Fitting a minibinder to bacterial phosphoribosyl-AMP cyclohydrolase

This site on phosphoribosyl-AMP cyclohydrolase poses a problem of mixed chemistry. Its helices present oily and aromatic side chains among charged ones, and nearby loops add amides and an acid. A binder, here one of 77 residues, has to cover nonpolar surface without leaving polar groups deprived of partners.

Target sequence: MNQNLLWFEKLKFNNQDLIPAIAQDYRDGTVLMMAWMNSESIQKTLSTGEAHYWSRSRSQLWHKGATSGHIQKVKELFYDCDGDTILLKVEQIGDIACHTGARSCFFNAVPIYPQS

Starting binder sequence: NLIERRRIAKLFRKYDRRLYLYVIAALRRFGPGSPQYLEANSYAEQWKAAAKNSKTGAEFERISLELIRKAKAVANQ

Modelled complex:
């Protein structure tokens, strides 16, 4: 009982009571997106098995993909060594995580040049 | 008034994780469809409504502690 709750007590929320969360495709490790969670969105994610985030711009719970059907089924949840970041390993339904229609929100590349 | 709204906001941050700790405990122990989880979740919903509807910090703090006590009792059934 107490051990099942220790992880939640270790989470470090910022001064807006939010913690960053990274969504990663559970199949191949592709980083799909980053968003913010609070206590409510964590609870809803756990209770439904589907990723819920907190929309800062709308100040409300955000059930990812609820309208489009492109939900994120959570396979695993990790927190980092300092407890200030969550990693969600998800099955991205429809293989579209970005509002642009892309699989990942991280598609704009900036060149990294070799340095001697 | 603005002073009391700011007090309620600070108290919301103070009690948020304590309340959700017990809601998550009920979820993990009894499952998402269980009457225990549904009851505990209803206390979280009542608590959010109380944050909006309370007129003073003292009122909201009293409600917060009551709902945390109830959520804890359900989680420990």
């Amino acid at each position: 009982m107490n051990q099942n709750l220790l992880w939640f007590e270790k989470l470090k929320f910022n001064n807006q009571d939010l913690i960053p969360a990274i969504a990663q495709d559970y199949r191949d490790g592709t980083v799909l997106m980053m968003a913010w969670m609070n206590s409510e969105s964590i609870q809803k994610t756990l209770s439904t098995g589907e990723a819920h985030y907190w929309s800062r711009s709308r100040s409300q719970l955000w059930h990812k993909g609820a309208t489009s059907g492109h939900i994120q089924k959570v396979k695993e949840l990790f927190y980092d060594c300092d407890g200030d970041t969550i990693l969600l390993k998800v099955e991205q339904i429809g293989d579209i995580a970005c509002h642009t229609g892309a699989r990942s929100c991280f598609f704009n590349a900036v060149p990294i040049y070799p340095q001697s | 008034n603005l002073i009391e709204r700011r007090r309620i906001a600070k108290l919301f941050r103070k009690y948020d994780r304590r309340l959700y700790l017990y809601v998550i405990a009920a979820l993990r122990r009894f499952g998402p469809g269980s009457p225990q989880y549904l009851e505990a979740n209803s206390y979280a919903e009542q608590w959010k409504a109380a944050a909006k509807n309370s007129k003073t910090g003292a009122e909201f703090e009293r409600i917060s502690l009551e709902l945390i006590r109830k959520a804890k009792a359900v989680a420990n059934q």

All structures here are predicted, and every outcome is computed from their interfaces rather than measured.

At the start, the binder's first helix lays Leu21, Ile24, Ala25 and Leu27 across the target's Leu5, Phe8 and Leu46. Its second helix reaches target Gln43 through Tyr37 and target Glu40 through Lys48. Each step mutates the binder, beginning from the best design so far, and only improvements are carried forward.

Step 1 changes alanine 25 to valine and lysine 48 to valine, and predicted affinity falls. Position 25 still touches target Leu5, but Val48 gives up the lysine's salt bridge to target Glu40. That loss is a plausible cause, though the two mutations are not tested separately.

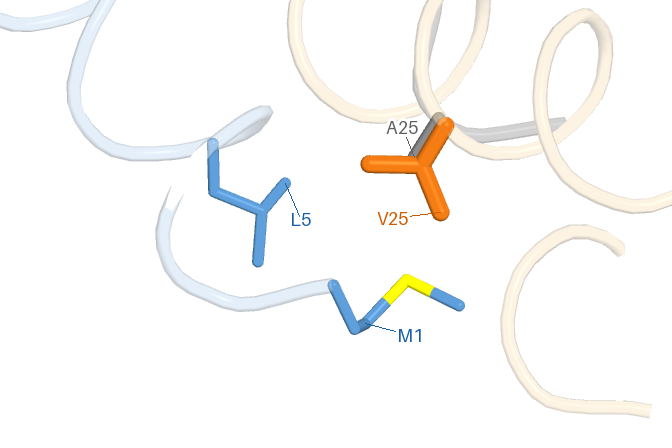
Alanine 25 to valine near target Met1 and Leu5, with the old side chain gray, the new one orange and target residues blue. Here and below, any dashes link polar atoms that lie close in one sampled model; the text goes by what most predictions agree on, which may be fewer bonds.

Step 2 pairs valine 23 to methionine with isoleucine 24 to threonine, and the modelled interface deteriorates sharply. Both original residues touch target Gln43, and Ile24 also meets target Phe8 and Leu46. A smaller, more polar threonine may suit that oily patch poorly, but the variant cannot be placed reliably.

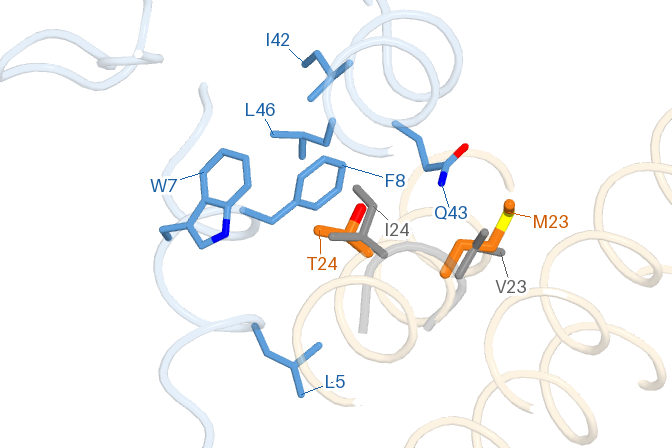
Valine 23 to methionine and isoleucine 24 to threonine near target Phe8, Gln43 and Leu46.

Step 3, arginine 17 to phenylalanine with leucine 27 to phenylalanine, is predicted to impair binding greatly. Arg17 had hydrogen-bonded to the backbone of target Leu11, while Leu27 lay against target Leu46 and Ser47. Phenylalanine's ring cannot donate that bond, although no dependable bound structure shows what either ring does.

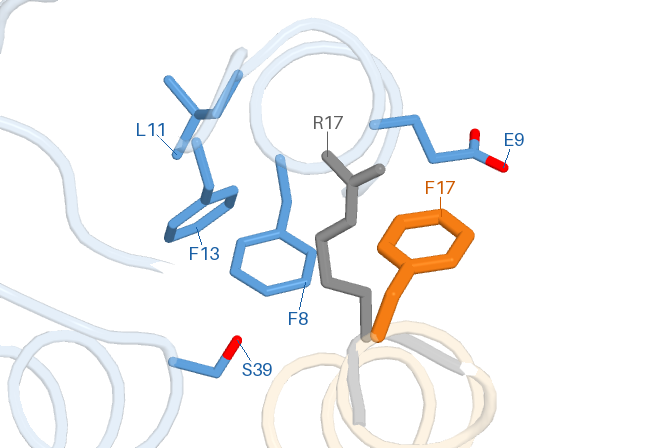
Arginine 17 to phenylalanine, overlaid on the earlier pose, near target Leu11 and Phe13.

In step 4, tyrosine 20 to glutamate leaves predicted affinity far lower. The tyrosine spans target Ser39, Glu40 and Gln43. The variant's placement is uncertain, but glutamate presumably removes a broad packing surface while bringing negative charge toward an acid.

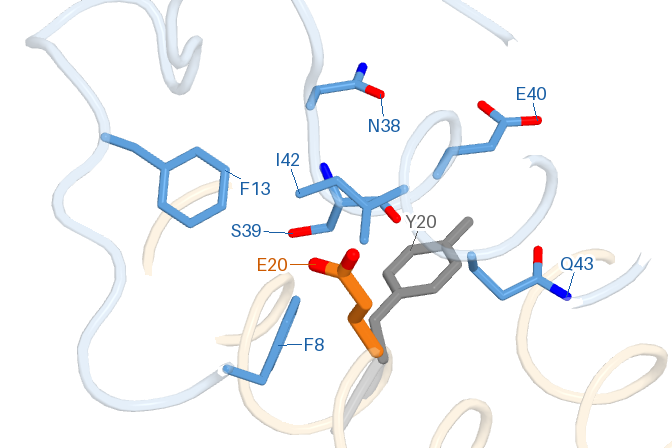
Tyrosine 20 to glutamate, overlaid on the earlier pose, near target Ser39, Glu40 and Gln43.

Step 5 changes aspartate 16 to arginine, and predicted affinity rises. A hydrogen bond to target Ser39 gives way to a salt bridge with target Asp17 and contact with target Asn38. Binder Arg17 also pairs with that aspartate, releasing the target's Leu11 backbone. Positive charge appears to complement this loop, and the mutation is kept.

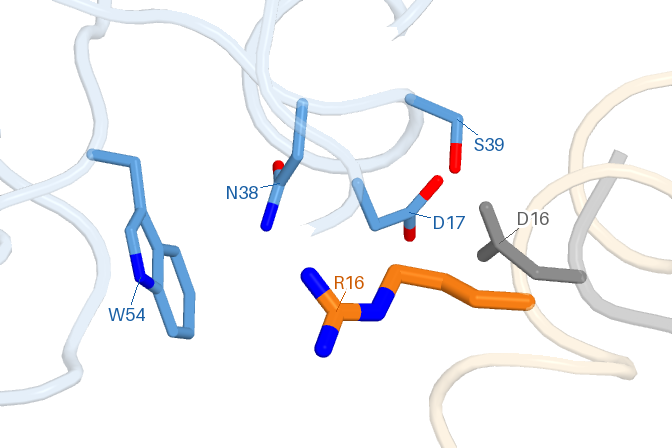
Aspartate 16 to arginine near target Asp17, Asn38 and Ser39.

Step 6 combines tyrosine 20 to glutamine with leucine 27 to glutamine, and predicted affinity falls steeply. No trustworthy pose emerges. Flexible amides probably substitute poorly for the ring over target Ser39, Glu40 and Gln43 and the hydrocarbon against target Leu46.

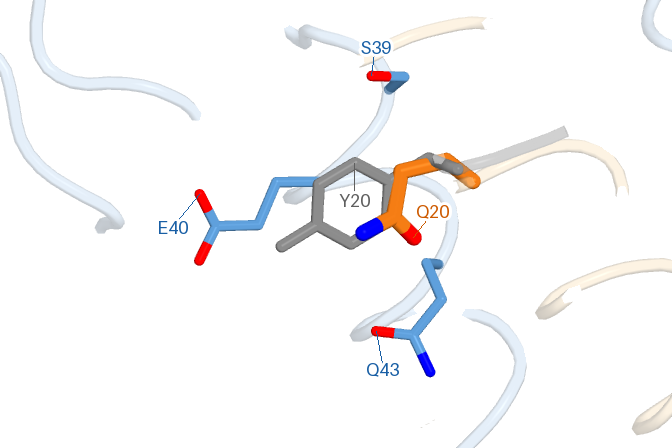
Tyrosine 20 to glutamine near target Ser39, Glu40 and Gln43.

With arginine 28 to glutamine in step 7, the modelled interface improves. The arginine rested on target Asn4, whereas glutamine lies against target Trp7 and hydrogen-bonds to it. The shorter, neutral side chain seems well matched to tryptophan, which offers both a flat ring and a hydrogen-bond donor. Gln28 is carried forward.

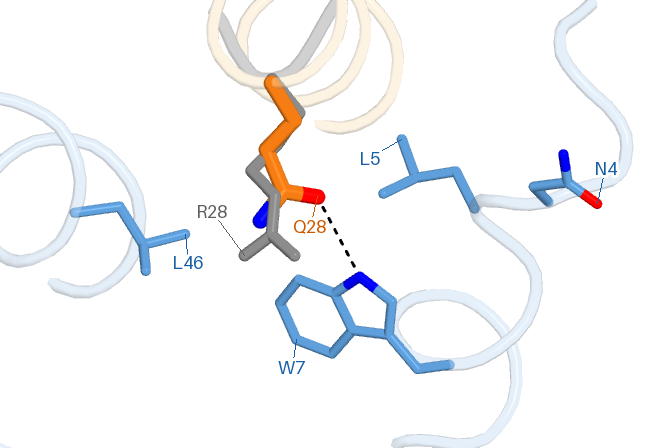
Arginine 28 to glutamine near target Asn4 and Trp7.

Step 8, phenylalanine 12 to valine with arginine 13 to leucine, is predicted to improve binding. Position 12 has no consistent target partner before or after. Position 13 only grazes target Gln16 and Asp17, now joined by Asn15. These contacts do not explain the gain. Both mutations enter the best design so far.

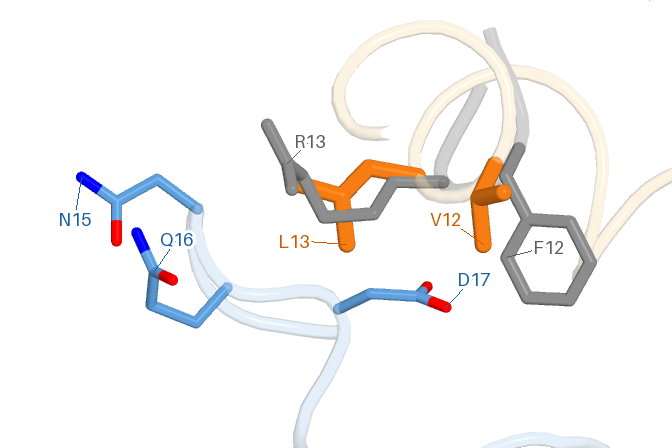
Phenylalanine 12 to valine and arginine 13 to leucine, with target Asn15, Gln16 and Asp17.

Step 9 changes arginine 17 to methionine and valine 23 to asparagine, and predicted affinity is much lower. Methionine touches target Phe8 and Phe13 but forfeits the salt bridge to target Asp17, while asparagine scarcely reaches target Gln43, where valine had rested. Either loss could matter.

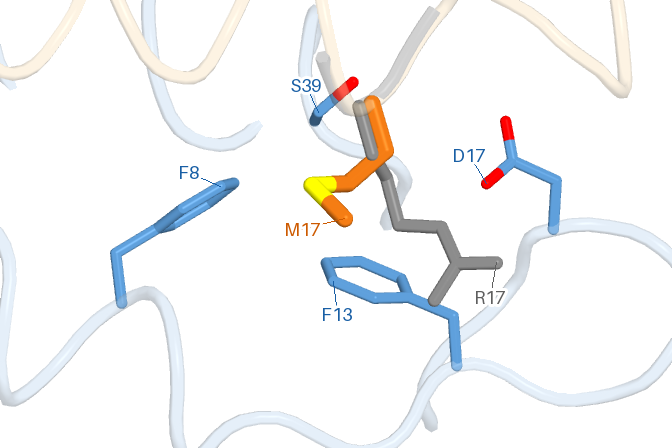
Arginine 17 to methionine near target Phe8, Phe13 and Asp17.

In step 10, arginine 17 to lysine leaves predicted affinity about the same. Lysine loses the bridge to target Asp17 but keeps the target's Phe13, adds Phe8 and Glu9, and hydrogen-bonds to the backbone of Glu9 and Leu11. A long, positive side chain apparently has more than one way to fit here. The binder retains Arg17.

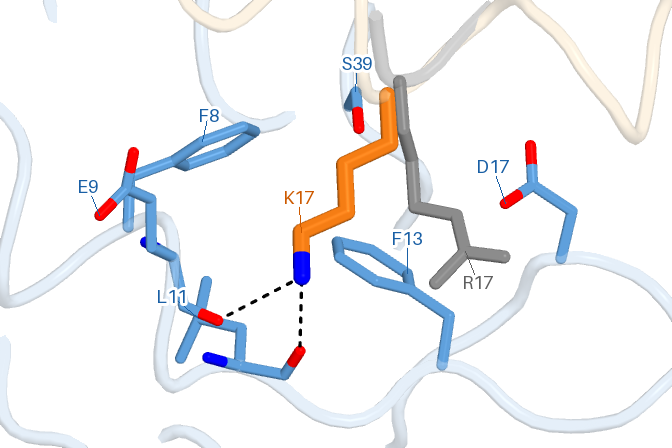
Arginine 17 to lysine near target Glu9, Leu11, Phe13 and Asp17.

Step 11 takes isoleucine 24 to valine and leucine 27 to isoleucine, and the modelled interface deteriorates. Val24 adds target Trp7 and Leu46 to its neighbors and Ile27 adds target Gln43, yet binder Arg17 loses its salt bridge. The altered shapes may shift how the helix sits, so touching more residues need not mean fitting better.

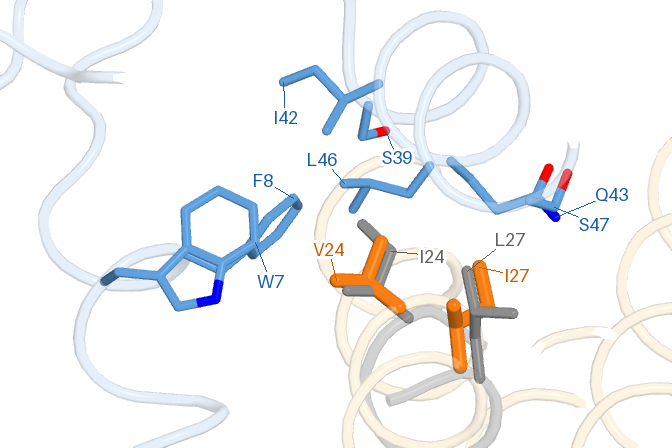
Isoleucine 24 to valine and leucine 27 to isoleucine near target Phe8, Gln43 and Leu46.

After leucine 13 to tyrosine and tyrosine 20 to phenylalanine in step 12, predicted affinity is lower. Tyr13 makes fuller contact with target Gln16 and Asp17, and Phe20 keeps the original ring's partners. The lost hydroxyl or the added bulk at position 13 could be responsible, but the contacts leave this unresolved.

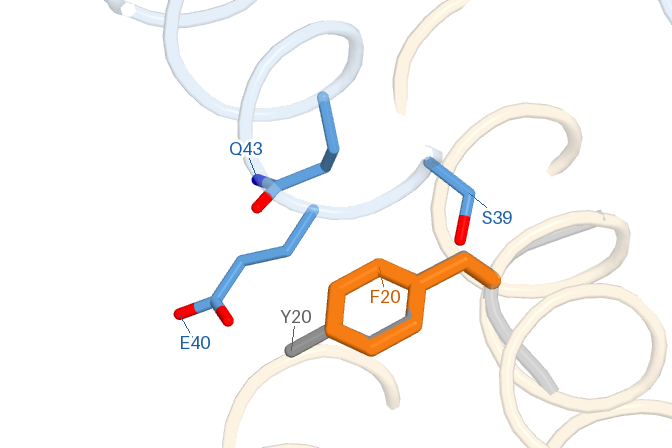
Tyrosine 20 to phenylalanine near target Ser39, Glu40 and Gln43.

Step 13 changes leucine 19 to isoleucine, and predicted affinity holds roughly steady. Neither side chain consistently meets the target, which likely explains the indifference. A backbone hydrogen bond appears between binder Arg16 and target Ser39 without evident benefit, and Leu19 stays.

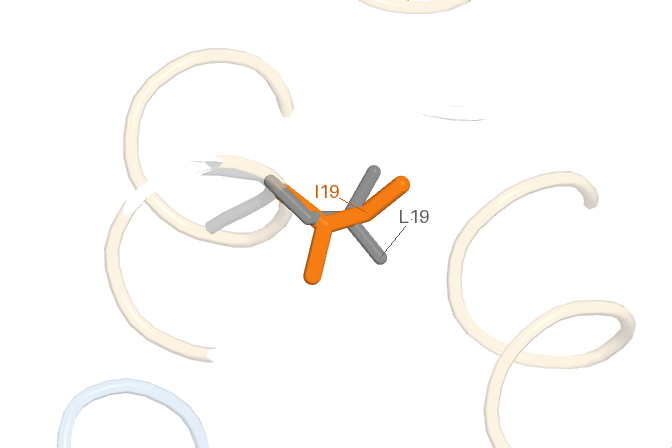
Leucine 19 to isoleucine, with no target residue close enough to draw.

Step 14, arginine 17 to tryptophan, is predicted to impair binding. The large ring keeps contact with target Phe13 and adds target Phe8 and Glu9, but cannot form the salt bridge. Read alongside the lysine result, this suggests that extra packing does not replace a positively charged tip.

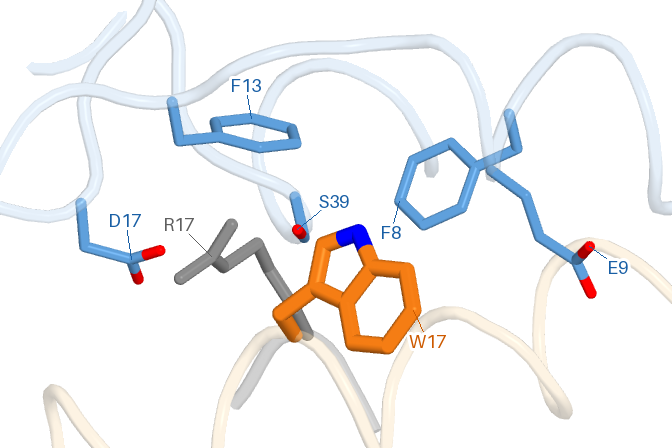
Arginine 17 to tryptophan near target Phe8, Glu9, Phe13 and Asp17.

Step 15 joins arginine 17 to leucine with glutamine 28 to arginine, and predicted affinity falls a long way. The new contacts cannot be read with confidence. However, the pair removes a charge facing target Asp17 and reverses the favorable mutation beside target Trp7, so both may contribute.

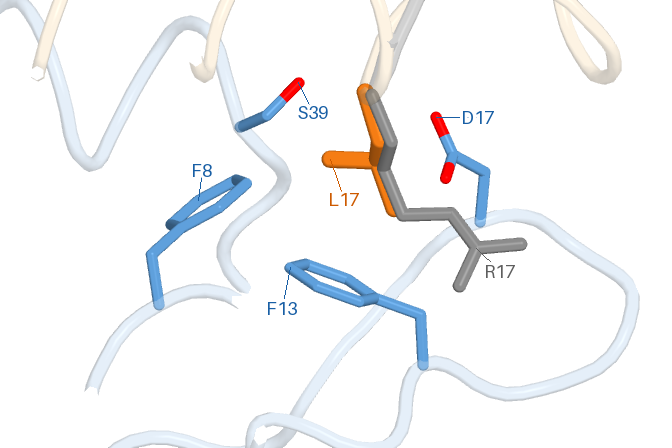
Arginine 17 to leucine, overlaid on the earlier pose, near target Phe13 and Asp17.

In step 16, with tyrosine 20 to arginine and asparagine 41 to tyrosine, the modelled interface deteriorates severely. Arg20 forms a salt bridge with target Glu40 and a hydrogen bond to target Gln43, and Tyr41 leans on that glutamine, which Asn41 only brushed. These attractive-looking contacts do not account for the result, though losing the ring at position 20 might.

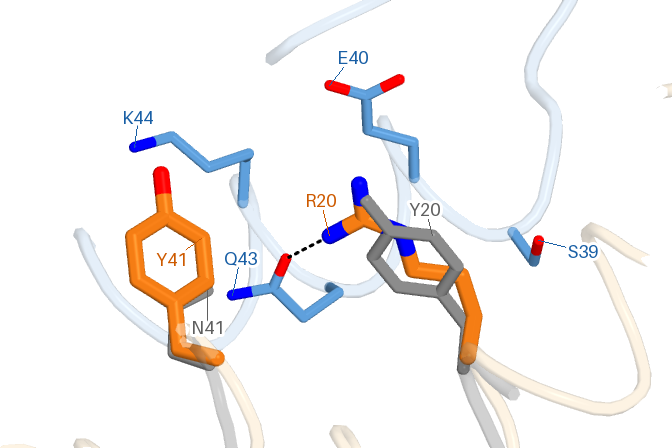
Tyrosine 20 to arginine and asparagine 41 to tyrosine near target Glu40 and Gln43.

Step 17 changes asparagine 41 to aspartate and serine 42 to lysine, and predicted affinity is essentially unchanged. Asp41 gains a salt bridge to target Lys44, while position 42 stays out of the interface. The ion pair may only repay the cost of displacing water from its charges. Neither mutation is kept.

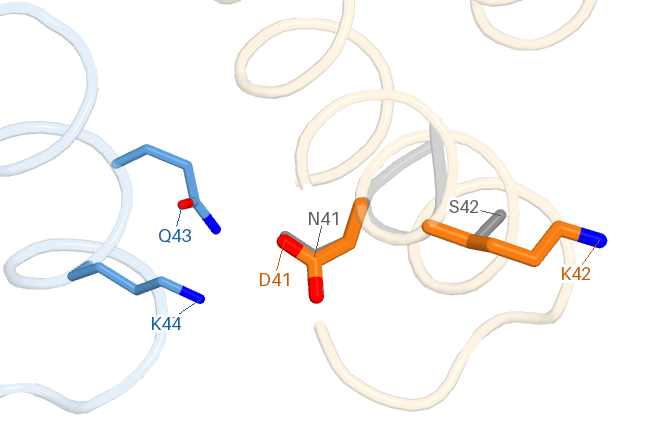
Asparagine 41 to aspartate and serine 42 to lysine, with target Gln43 and Lys44.

Step 18 changes isoleucine 24 to asparagine, and predicted affinity is far lower. Isoleucine sat against target Phe8 and Gln43, whereas asparagine merely skims the target's Asn4, Trp7, Phe8 and Leu46. Binder Gln28 also loses its hydrogen bond to target Trp7. An amide seems ill suited to these largely nonpolar surroundings.

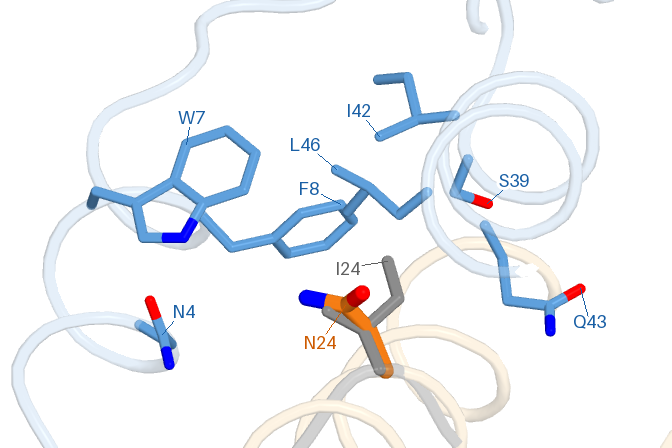
Isoleucine 24 to asparagine near target Trp7, Phe8, Gln43 and Leu46.

The best design overall comes from step 8 and carries Val12, Leu13, Arg16 and Gln28. Its interface is modelled with confidence, and its predicted affinity is far higher than that of the starting binder.

Final binder sequence: NLIERRRIAKLVLKYRRRLYLYVIAALQRFGPGSPQYLEANSYAEQWKAAAKNSKTGAEFERISLELIRKAKAVANQ

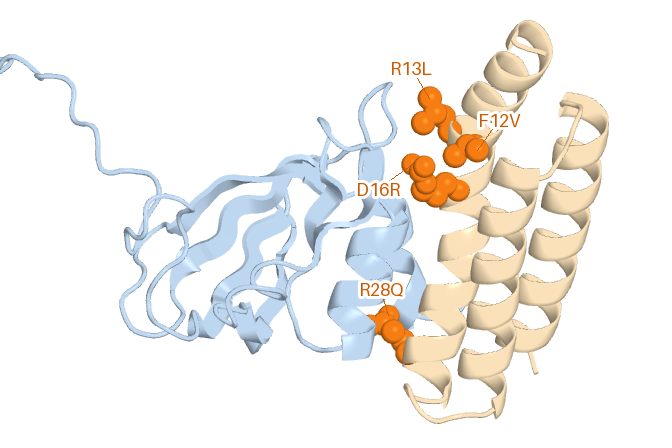
The final complex, with the target pale blue, the binder pale orange and side chains that differ from the start as orange spheres.

For this target, the predictions favor a helix with a nonpolar middle and polar partners on either side. Binder Leu21, Ile24, Ala25 and Leu27 cover the target's Leu5, Phe8 and Leu46, while binder Tyr20 and Val23 meet target Gln43. Single mutations support keeping tyrosine at position 20 and isoleucine at 24. The evidence for Val23, Ala25 and Leu27 comes from paired mutations, and for Leu21 from contacts alone.

Around that middle, the predictions favor arginine at binder position 16 facing target Asp17, arginine or lysine at 17, and glutamine at 28 against target Trp7. On the binder's second helix, Tyr37 hydrogen-bonds to target Gln43, and Glu45 and Lys48 pair with target Lys44 and Glu40, respectively, though their individual worth is untested. The changes to avoid are small polar residues in the oily patch, removal of the ring at position 20 and neutral side chains at 17, even when they bring new contacts.